# Editing an antibody against 3-dehydroquinate dehydratase 1

Our target is 3-dehydroquinate dehydratase 1: MSNIIIVINGPNLNMLGKREPGIYGGKTLKDIENDCVNAGADLGFSVEFRQSNHEGVLVDWLHEAGERAAGVVINPGAYSHTSIALHDAIRAISTPVVEVHISNIHAREEFRHKSMVSPAAKGMICGFGPYGYVMALHALKNITA

Our starting antibody Fv, numbered sequentially along each chain, is: VH: QVQLQESGPGLVKPSETLSLTCTVSGFDISNYSFHWVRQAPGKGLEWLGVIYYYGYTDYNTPFTSRLTISVDTSKNQFSLKLSSVTAADTAVYYCARQDKTTIKHWGQGTLVTVSS VL: EIVLTQSPDFQSVTPKEKVTITCRASQSIYGSLHWYQQKPDQSPKLLIKHADMLLSGIPSRFSGSGSGTDFTLTINSLEAEDAATYYCQQAHSIPRTFGQGTKLEIK

Predicted structure:
Amino acid sequence: MSNIIIVINGPNLNMLGKREPGIYGGKTLKDIENDCVNAGADLGFSVEFRQSNHEGVLVDWLHEAGERAAGVVINPGAYSHTSIALHDAIRAISTPVVEVHISNIHAREEFRHKSMVSPAAKGMICGFGPYGYVMALHALKNITA
Amino acid sequence: QVQLQESGPGLVKPSETLSLTCTVSGFDISNYSFHWVRQAPGKGLEWLGVIYYYGYTDYNTPFTSRLTISVDTSKNQFSLKLSSVTAADTAVYYCARQDKTTIKHWGQGTLVTVSS
Amino acid sequence: EIVLTQSPDFQSVTPKEKVTITCRASQSIYGSLHWYQQKPDQSPKLLIKHADMLLSGIPSRFSGSGSGTDFTLTINSLEAEDAATYYCQQAHSIPRTFGQGTKLEIK
Repeated sequence: MSNIIIVINGPNLNMLGKREPGIYGGKTLKDIENDCVNAGADLGFSVEFRQSNHEGVLVDWLHEAGERAAGVVINPGAYSHTSIALHDAIRAISTPVVEVHISNIHAREEFRHKSMVSPAAKGMICGFGPYGYVMALHALKNITA
Repeated sequence: QVQLQESGPGLVKPSETLSLTCTVSGFDISNYSFHWVRQAPGKGLEWLGVIYYYGYTDYNTPFTSRLTISVDTSKNQFSLKLSSVTAADTAVYYCARQDKTTIKHWGQGTLVTVSS
Repeated sequence: EIVLTQSPDFQSVTPKEKVTITCRASQSIYGSLHWYQQKPDQSPKLLIKHADMLLSGIPSRFSGSGSGTDFTLTINSLEAEDAATYYCQQAHSIPRTFGQGTKLEIK
């Protein structure tokens, strides 16, 4: 069985630590990557940590995960609220997918309250900052055990 | 049986638009993403772009202002239009269907020469 | 854009020998690398997906390995029919890119 977990990050997450630190904190995406790699290793996972602003790339990565990964952690960024393509890609694979948001999206603007992704995902974690990624890795360990 | 076949003029004049059609059979075109890839004579493969099954497109950077990829589901065809061509656009052009993440099923290719 | 650099560009090879072709990516592409074979006047043919997954119908003498930036295609006990040009291709980022190709000829 694969021990690969692919952590997928959507649009604008490459700017973490530089914009809106009052909302997202001061951690960079590289800091979160290090947290995920370290926590993943303790759980027996090999973590691949990726980011793209391109919806088609995110879809292709989900399909790839369906062929070679044990699980996916996805922070879809803004595509969480709009992307039927991500929804359908997740439904097309048997690999468990956990959705993550750094902020509590239900405490933000009305247009952020709905996720197209969460109905297709195994579950969603929001509002716990960067630690939400580590929580998602633990969730995947339990699901894949 | 999956089949793809490129068609279009083999000769195009400089500054005009190169227009190619890929006719597909053996599957429902609306369920798949499609790529165009070209190969100049004696050179390597160059990815041009993709049209995804959900209708979005991505193009290689040098082509973003000149390239259009589109699909006609009623005819089981997808197409390439490349405007303002020069001799540098002389190549064999391949259409291809994506399978999961890979560009797996290829047409036979068609040579397009850009010459006065 | 991710540049893929293959080595060697060209190699004359003897049947039954082991052949190794490398592909180096300019940044990590994890396992999102595919290998194609192209014979003269033919379309490319997919051999290996995701760095190491051999496609159905491809001879077992072909294998792939690597992750991150360094990848290898290996042909154990070369056959005469393996004379072709080989390309690596990354699917990690847009635009998708190919290596420059490695041409194998039979001595």

Every structure and change in binding here is a computed prediction, not a measurement.

## 1. Heavy Tyr52Thr

We begin with heavy Tyr52Thr in CDR-H2, where the tyrosine rests against target Gly56. This edit leaves predicted binding about unchanged.

Threonine finds no lasting contact, while heavy Thr101 trades its packing on target Asp60 for a hydrogen bond to target Glu67. Perhaps the changes balance. The starting design remains the current lead.

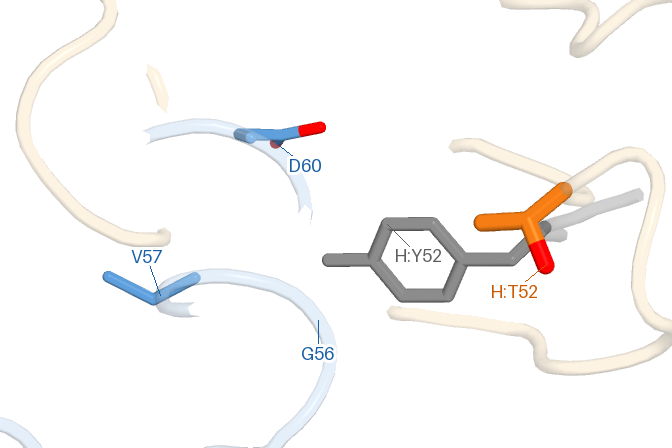
Heavy Tyr52Thr is shown with the old side chain gray, the new one orange, and target Gly56, Val57 and Asp60 blue. Dashes in these pictures mark polar contacts in a single prediction; the text goes by what most predictions agree on, which may be fewer bonds.

## 2. Light Tyr30Leu and Ser32Gly

Now take two CDR-L1 edits, light Tyr30Leu and Ser32Gly. The tyrosine lies against target Glu48 and Arg50 and hydrogen-bonds to the backbone of Phe49 between them; the serine hydrogen-bonds to target Glu64. The prediction classes this pair as strongly affinity-reducing.

The complex can no longer be modelled with confidence. Both edits remove a hydroxyl, so lost hydrogen bonds are plausible culprits, but we cannot divide the blame.

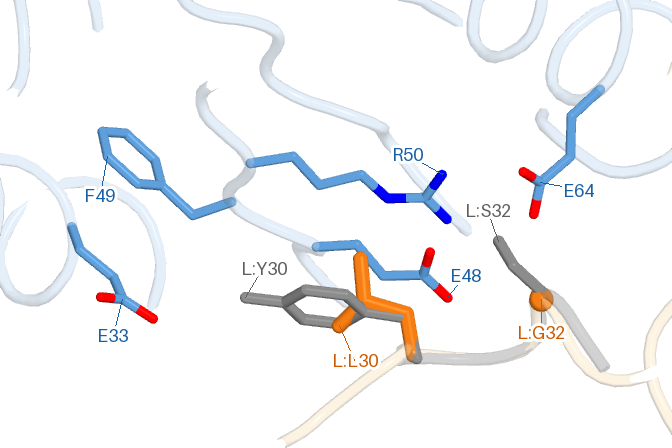
Light Tyr30Leu and Ser32Gly are overlaid on the earlier pose, beside target Glu48, Phe49, Arg50 and Glu64.

## 3. Light Met53Ile

Light Met53Ile changes a CDR-L2 residue that leans on target Arg68. With this edit applied, we expect reduced binding.

Isoleucine only grazes target Glu67 and Arg68, although light Lys49 gains packing against that glutamate. Methionine's long, flexible chain probably reaches the arginine more easily than a shorter, branched one.

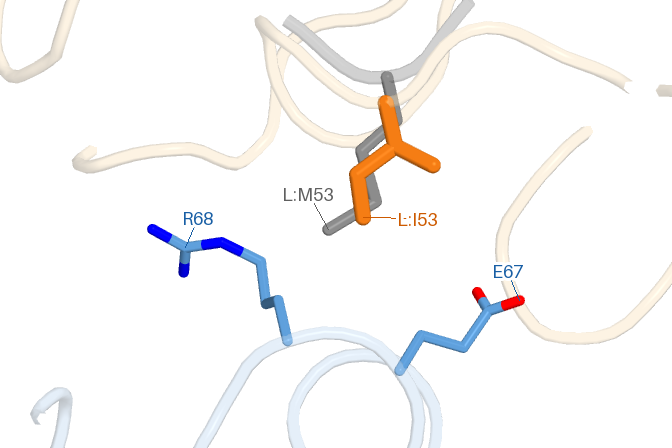
Light Met53Ile appears with target Glu67 and Arg68.

## 4. Heavy Gln98Arg and light Ile94Val

This design combines heavy Gln98Arg in CDR-H3 with light Ile94Val in CDR-L3. The glutamine hydrogen-bonds to target Asp60, and the isoleucine touches target Val57. Set against the current lead, the design is a far weaker predicted binder.

We get no reliable arrangement to inspect. Arginine may crowd its site, valine may fall short of its partner, or both.

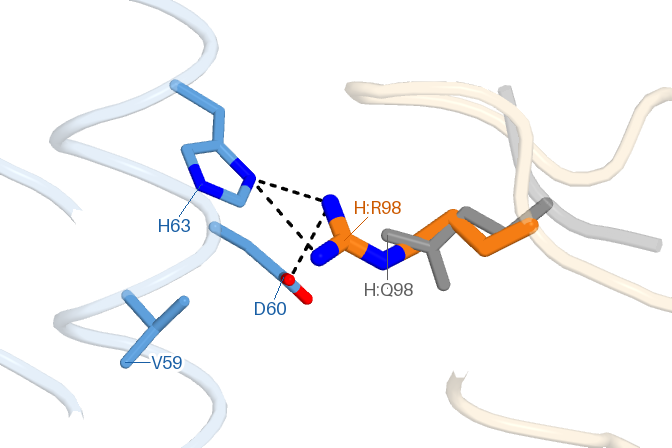
Heavy Gln98Arg appears with target Val59, Asp60 and His63.

## 5. Light Gly31Leu

Light Gly31Leu replaces a CDR-L1 glycine that only skims target Glu48, Glu64 and Arg68. The edit greatly weakens predicted binding.

The antibody's placement becomes uncertain. Why would so slight a contact matter? Glycine fits tight spaces and permits unusual backbone shapes, and this loop may depend on either property.

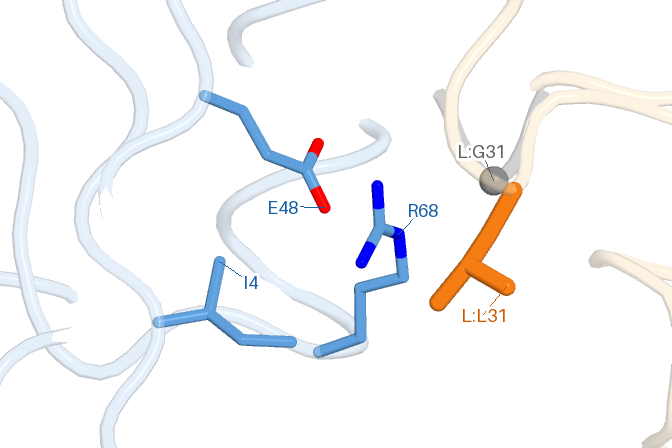
Light Gly31Leu is drawn with target Ile4, Glu48 and Arg68.

## 6. Light Tyr30Ile

Light Tyr30Ile returns us to the tyrosine lying along the target strand from Glu48 to Arg50. Its computed classification is strongly affinity-reducing.

No dependable binding geometry emerges, and this time a single edit is responsible. Isoleucine is hydrophobic, but it lacks the flat ring and the hydroxyl, which likely work together to hold that strand.

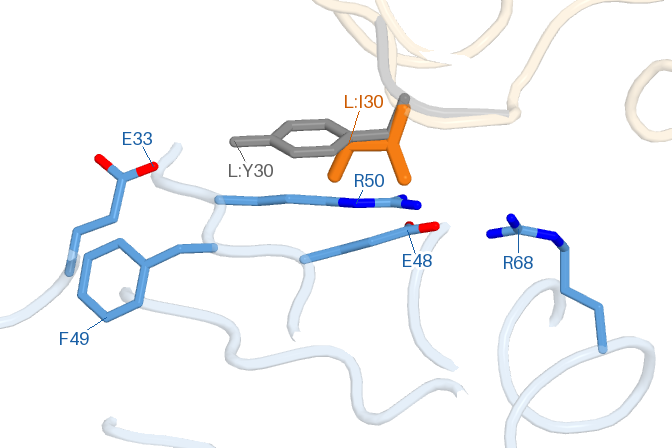
Light Tyr30Ile is overlaid on the earlier pose, near target Glu48, Phe49 and Arg50.

## 7. Heavy Thr101Ser and light His92Phe

Next come heavy Thr101Ser and light His92Phe. The CDR-H3 threonine sits against target Asp60, His63 and Glu64. The CDR-L3 histidine contacts target Arg50 and Trp61, with a backbone hydrogen bond to the tryptophan. With both edits applied, predicted binding is enhanced, and this design becomes the current lead.

Serine retains target His63 and Glu64, and phenylalanine keeps the histidine's contacts. A less polar ring may suit the tryptophan, or a smaller side chain may fit the helix better. Neither edit can claim the credit alone.

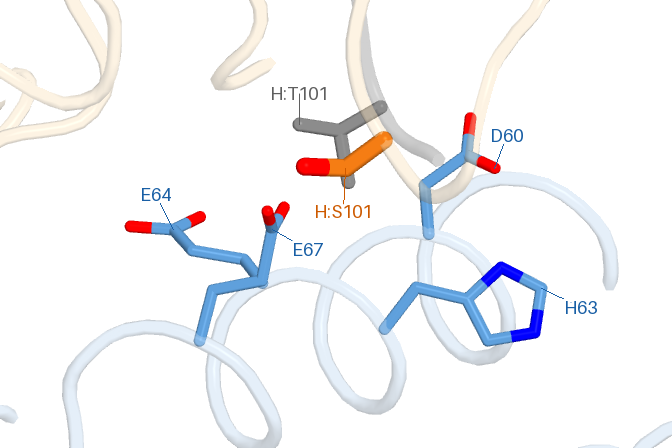
Heavy Thr101Ser appears with target Asp60, His63, Glu64 and Glu67.

## 8. Light Met53Asp

Light Met53Asp puts an acid in place of the methionine resting on target Arg68. Compared with the current lead, this design is predicted to be a weaker binder.

You might have imagined a salt bridge, but aspartate holds no stable target contact. Together with isoleucine, this suggests that reach matters here. The charge of nearby target Glu67 may also discourage an acid.

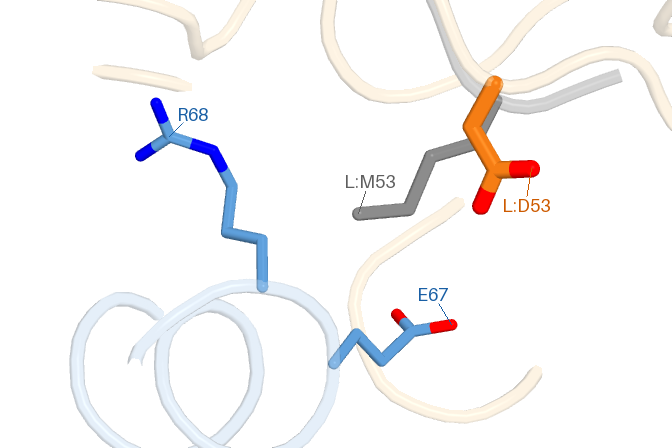
Light Met53Asp is drawn with target Glu67 and Arg68.

## 9. Light Ala91Ser

Light Ala91Ser adds a hydroxyl to a CDR-L3 residue that just brushes target Trp61. The edit strengthens predicted binding, so we carry it forward.

Serine touches the tryptophan just as lightly, so the contacts do not explain the gain. It might steady its own loop, but that is a guess.

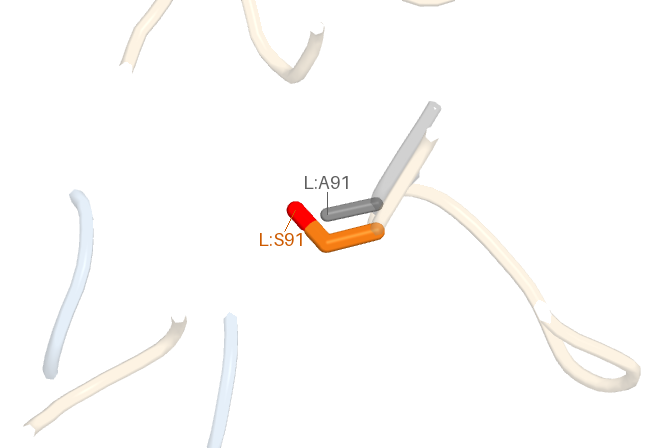
Light Ala91Ser is shown with no target residue near enough to draw.

## 10. Heavy Tyr53Phe and light Tyr30Leu

Consider heavy Tyr53Phe together with light Tyr30Leu. The heavy tyrosine, in CDR-H2, hydrogen-bonds to the backbone of target Ala85. The light one does likewise at target Phe49 while touching its strand neighbours. This design's predicted class is strongly affinity-reducing.

There is no trustworthy model of the new contacts. Every design replacing light Tyr30 has fared similarly, so that loss could suffice, and the cost of the heavy edit stays unknown.

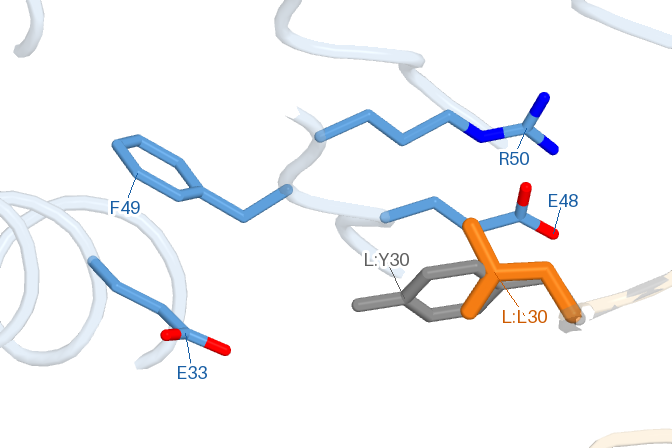
Light Tyr30Leu is overlaid on the earlier pose, with target Glu33, Glu48, Phe49 and Arg50.

## 11. Light Ser32Lys and Arg96Gly

Light Ser32Lys and Arg96Gly both face acids on one target helix. The serine hydrogen-bonds to target Glu64, and the CDR-L3 arginine forms a salt bridge with target Asp60. With these edits, binding is expected to fall sharply.

How the partners would meet is now unclear. Glycine cannot keep the salt bridge, and lysine, despite its complementary charge, may be too long for the serine's space. Either could account for the drop.

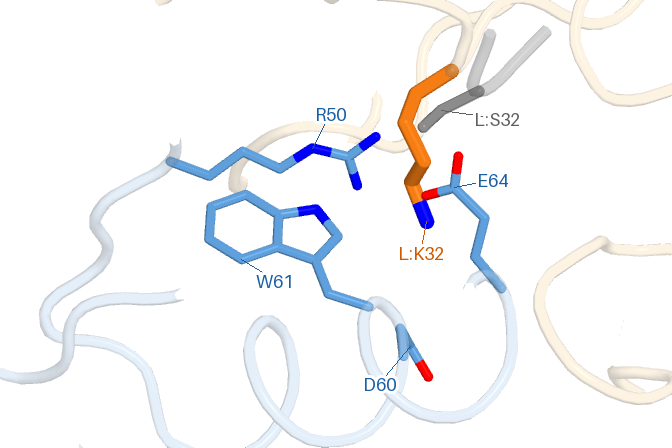
Light Ser32Lys appears with target Arg50, Asp60, Trp61 and Glu64.

## 12. Heavy Ser101Arg

Heavy Ser101Arg changes a serine that, in the current lead, nestles against target Asp60 and Glu64. Beside that lead, this design is a much weaker binder in the prediction.

The modelling yields no convincing complex. Both threonine and serine fit here, so the likely problem is size: neighbouring acids are little help if arginine has no room.

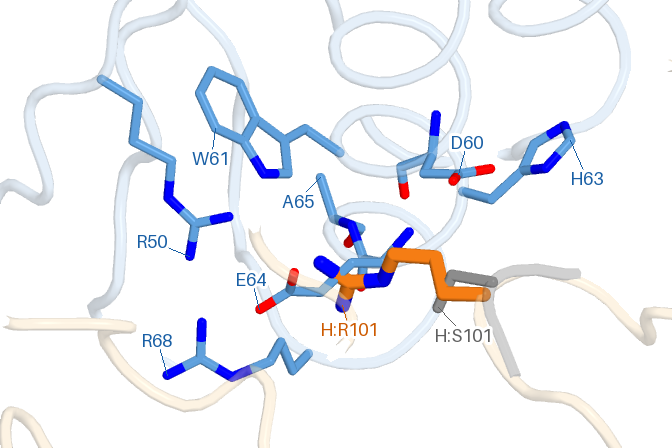
Heavy Ser101Arg is overlaid on the earlier pose, among target residues including Asp60, Trp61, His63 and Glu64.

## 13. Heavy Gln98Arg

Here is heavy Gln98Arg by itself, replacing the glutamine that hydrogen-bonds to target Asp60. It severely weakens predicted binding.

Again the antibody cannot be placed reliably, so this edit needs no help from light Ile94Val to do damage. Light Arg96 already pairs with that aspartate, and another arginine may bring crowding and charge repulsion.

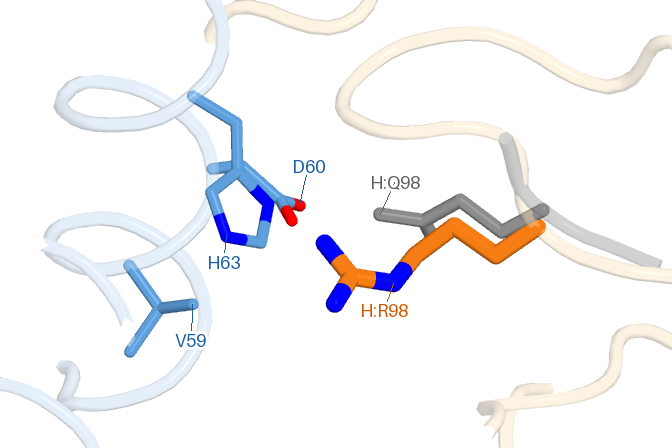
Heavy Gln98Arg is overlaid on the earlier pose, beside target Val59, Asp60 and His63.

## 14. Heavy Asp58Tyr

Heavy Asp58Tyr replaces a CDR-H2 aspartate that hydrogen-bonds to His54, in a target loop. The prediction classes it as affinity-enhancing, and it joins the current lead.

Tyrosine lies against target His54 and Gly56 and hydrogen-bonds to the glycine's backbone. Nearby, heavy Tyr52 gains packing and a hydrogen bond with target Asp60, and heavy Tyr53 now meets target Val59. The ring probably fills space beside the glycine and helps the whole loop settle.

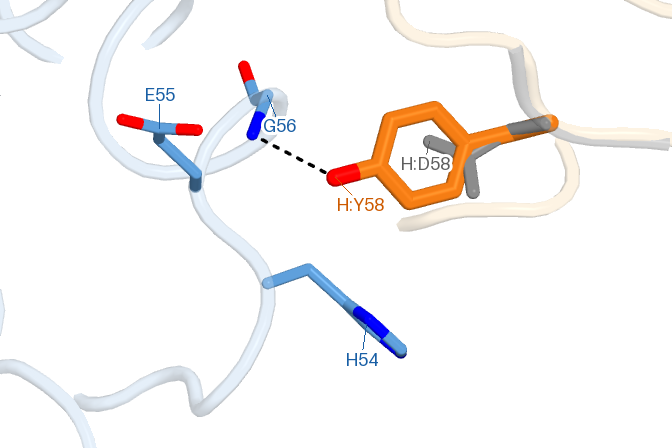
Heavy Asp58Tyr is drawn with target His54, Glu55 and Gly56.

## 15. Light His50Tyr and Ser93Ile

Now take light His50Tyr and Ser93Ile. The CDR-L2 histidine sits against target Glu64, Glu67 and Arg68, hydrogen-bonding to Glu67; the CDR-L3 serine hardly reaches target Val57. With both applied, predicted binding is roughly maintained, and the current lead stays.

Tyrosine reproduces the histidine's contacts and isoleucine remains peripheral, which may explain the tie. Heavy Ser101 gains hydrogen bonds to the backbone of target Asp60 and Glu64 but loses packing on the latter, while light Lys49 loses packing on target Glu67.

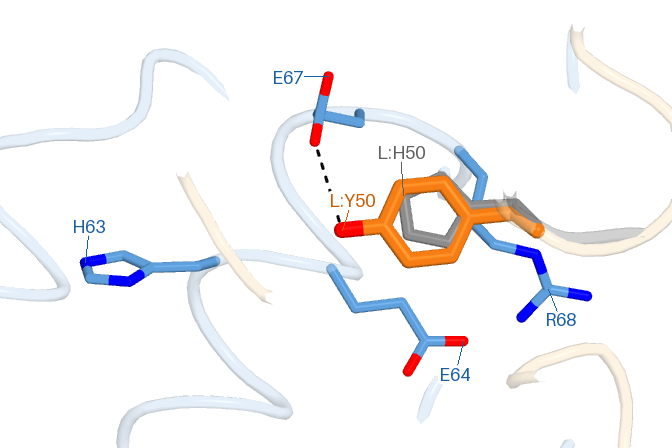
Light His50Tyr appears with target His63, Glu64, Glu67 and Arg68.

## What this target wants

Design 14 ranks best overall, with predicted binding far stronger than at the start. It carries heavy Asp58Tyr and Thr101Ser with light Ala91Ser and His92Phe.

Here is its sequence: VH: QVQLQESGPGLVKPSETLSLTCTVSGFDISNYSFHWVRQAPGKGLEWLGVIYYYGYTYYNTPFTSRLTISVDTSKNQFSLKLSSVTAADTAVYYCARQDKSTIKHWGQGTLVTVSS VL: EIVLTQSPDFQSVTPKEKVTITCRASQSIYGSLHWYQQKPDQSPKLLIKHADMLLSGIPSRFSGSGSGTDFTLTINSLEAEDAATYYCQQSFSIPRTFGQGTKLEIK

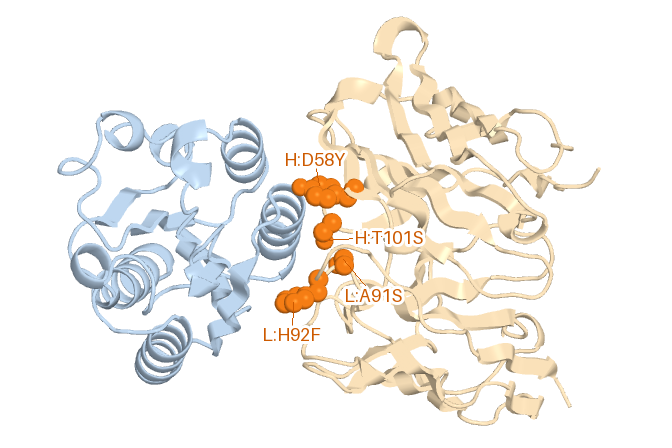
The whole final complex shows the target in pale blue, the binder in pale orange, and side chains that differ from the start as orange spheres.

So what should you take away? Against the acidic target helix, the predictions favor polar side chains that fit closely: heavy Gln98 and light Arg96 at target Asp60, light Ser32 at target Glu64, and a small residue at heavy position 101. Target Glu67 meets heavy Lys100, light Lys49 and a hydrogen-bonding ring at light position 50.

Around that core, they favor aromatic rings, especially light Tyr30 on the target strand and heavy Tyr58 at target His54 and Gly56, both combining packing with a hydrogen bond to the target backbone. The best design also sets light Phe92 against target Arg50 and Trp61, with serine preferred to alanine at light position 91. Long, flexible light Met53 suits target Arg68.

They argue against aliphatic replacements for light Tyr30, bulk at light Gly31, shorter side chains at light Met53, and arginine at heavy positions 98 or 101. Even on this acidic surface, positive charge appears useful only where it fits.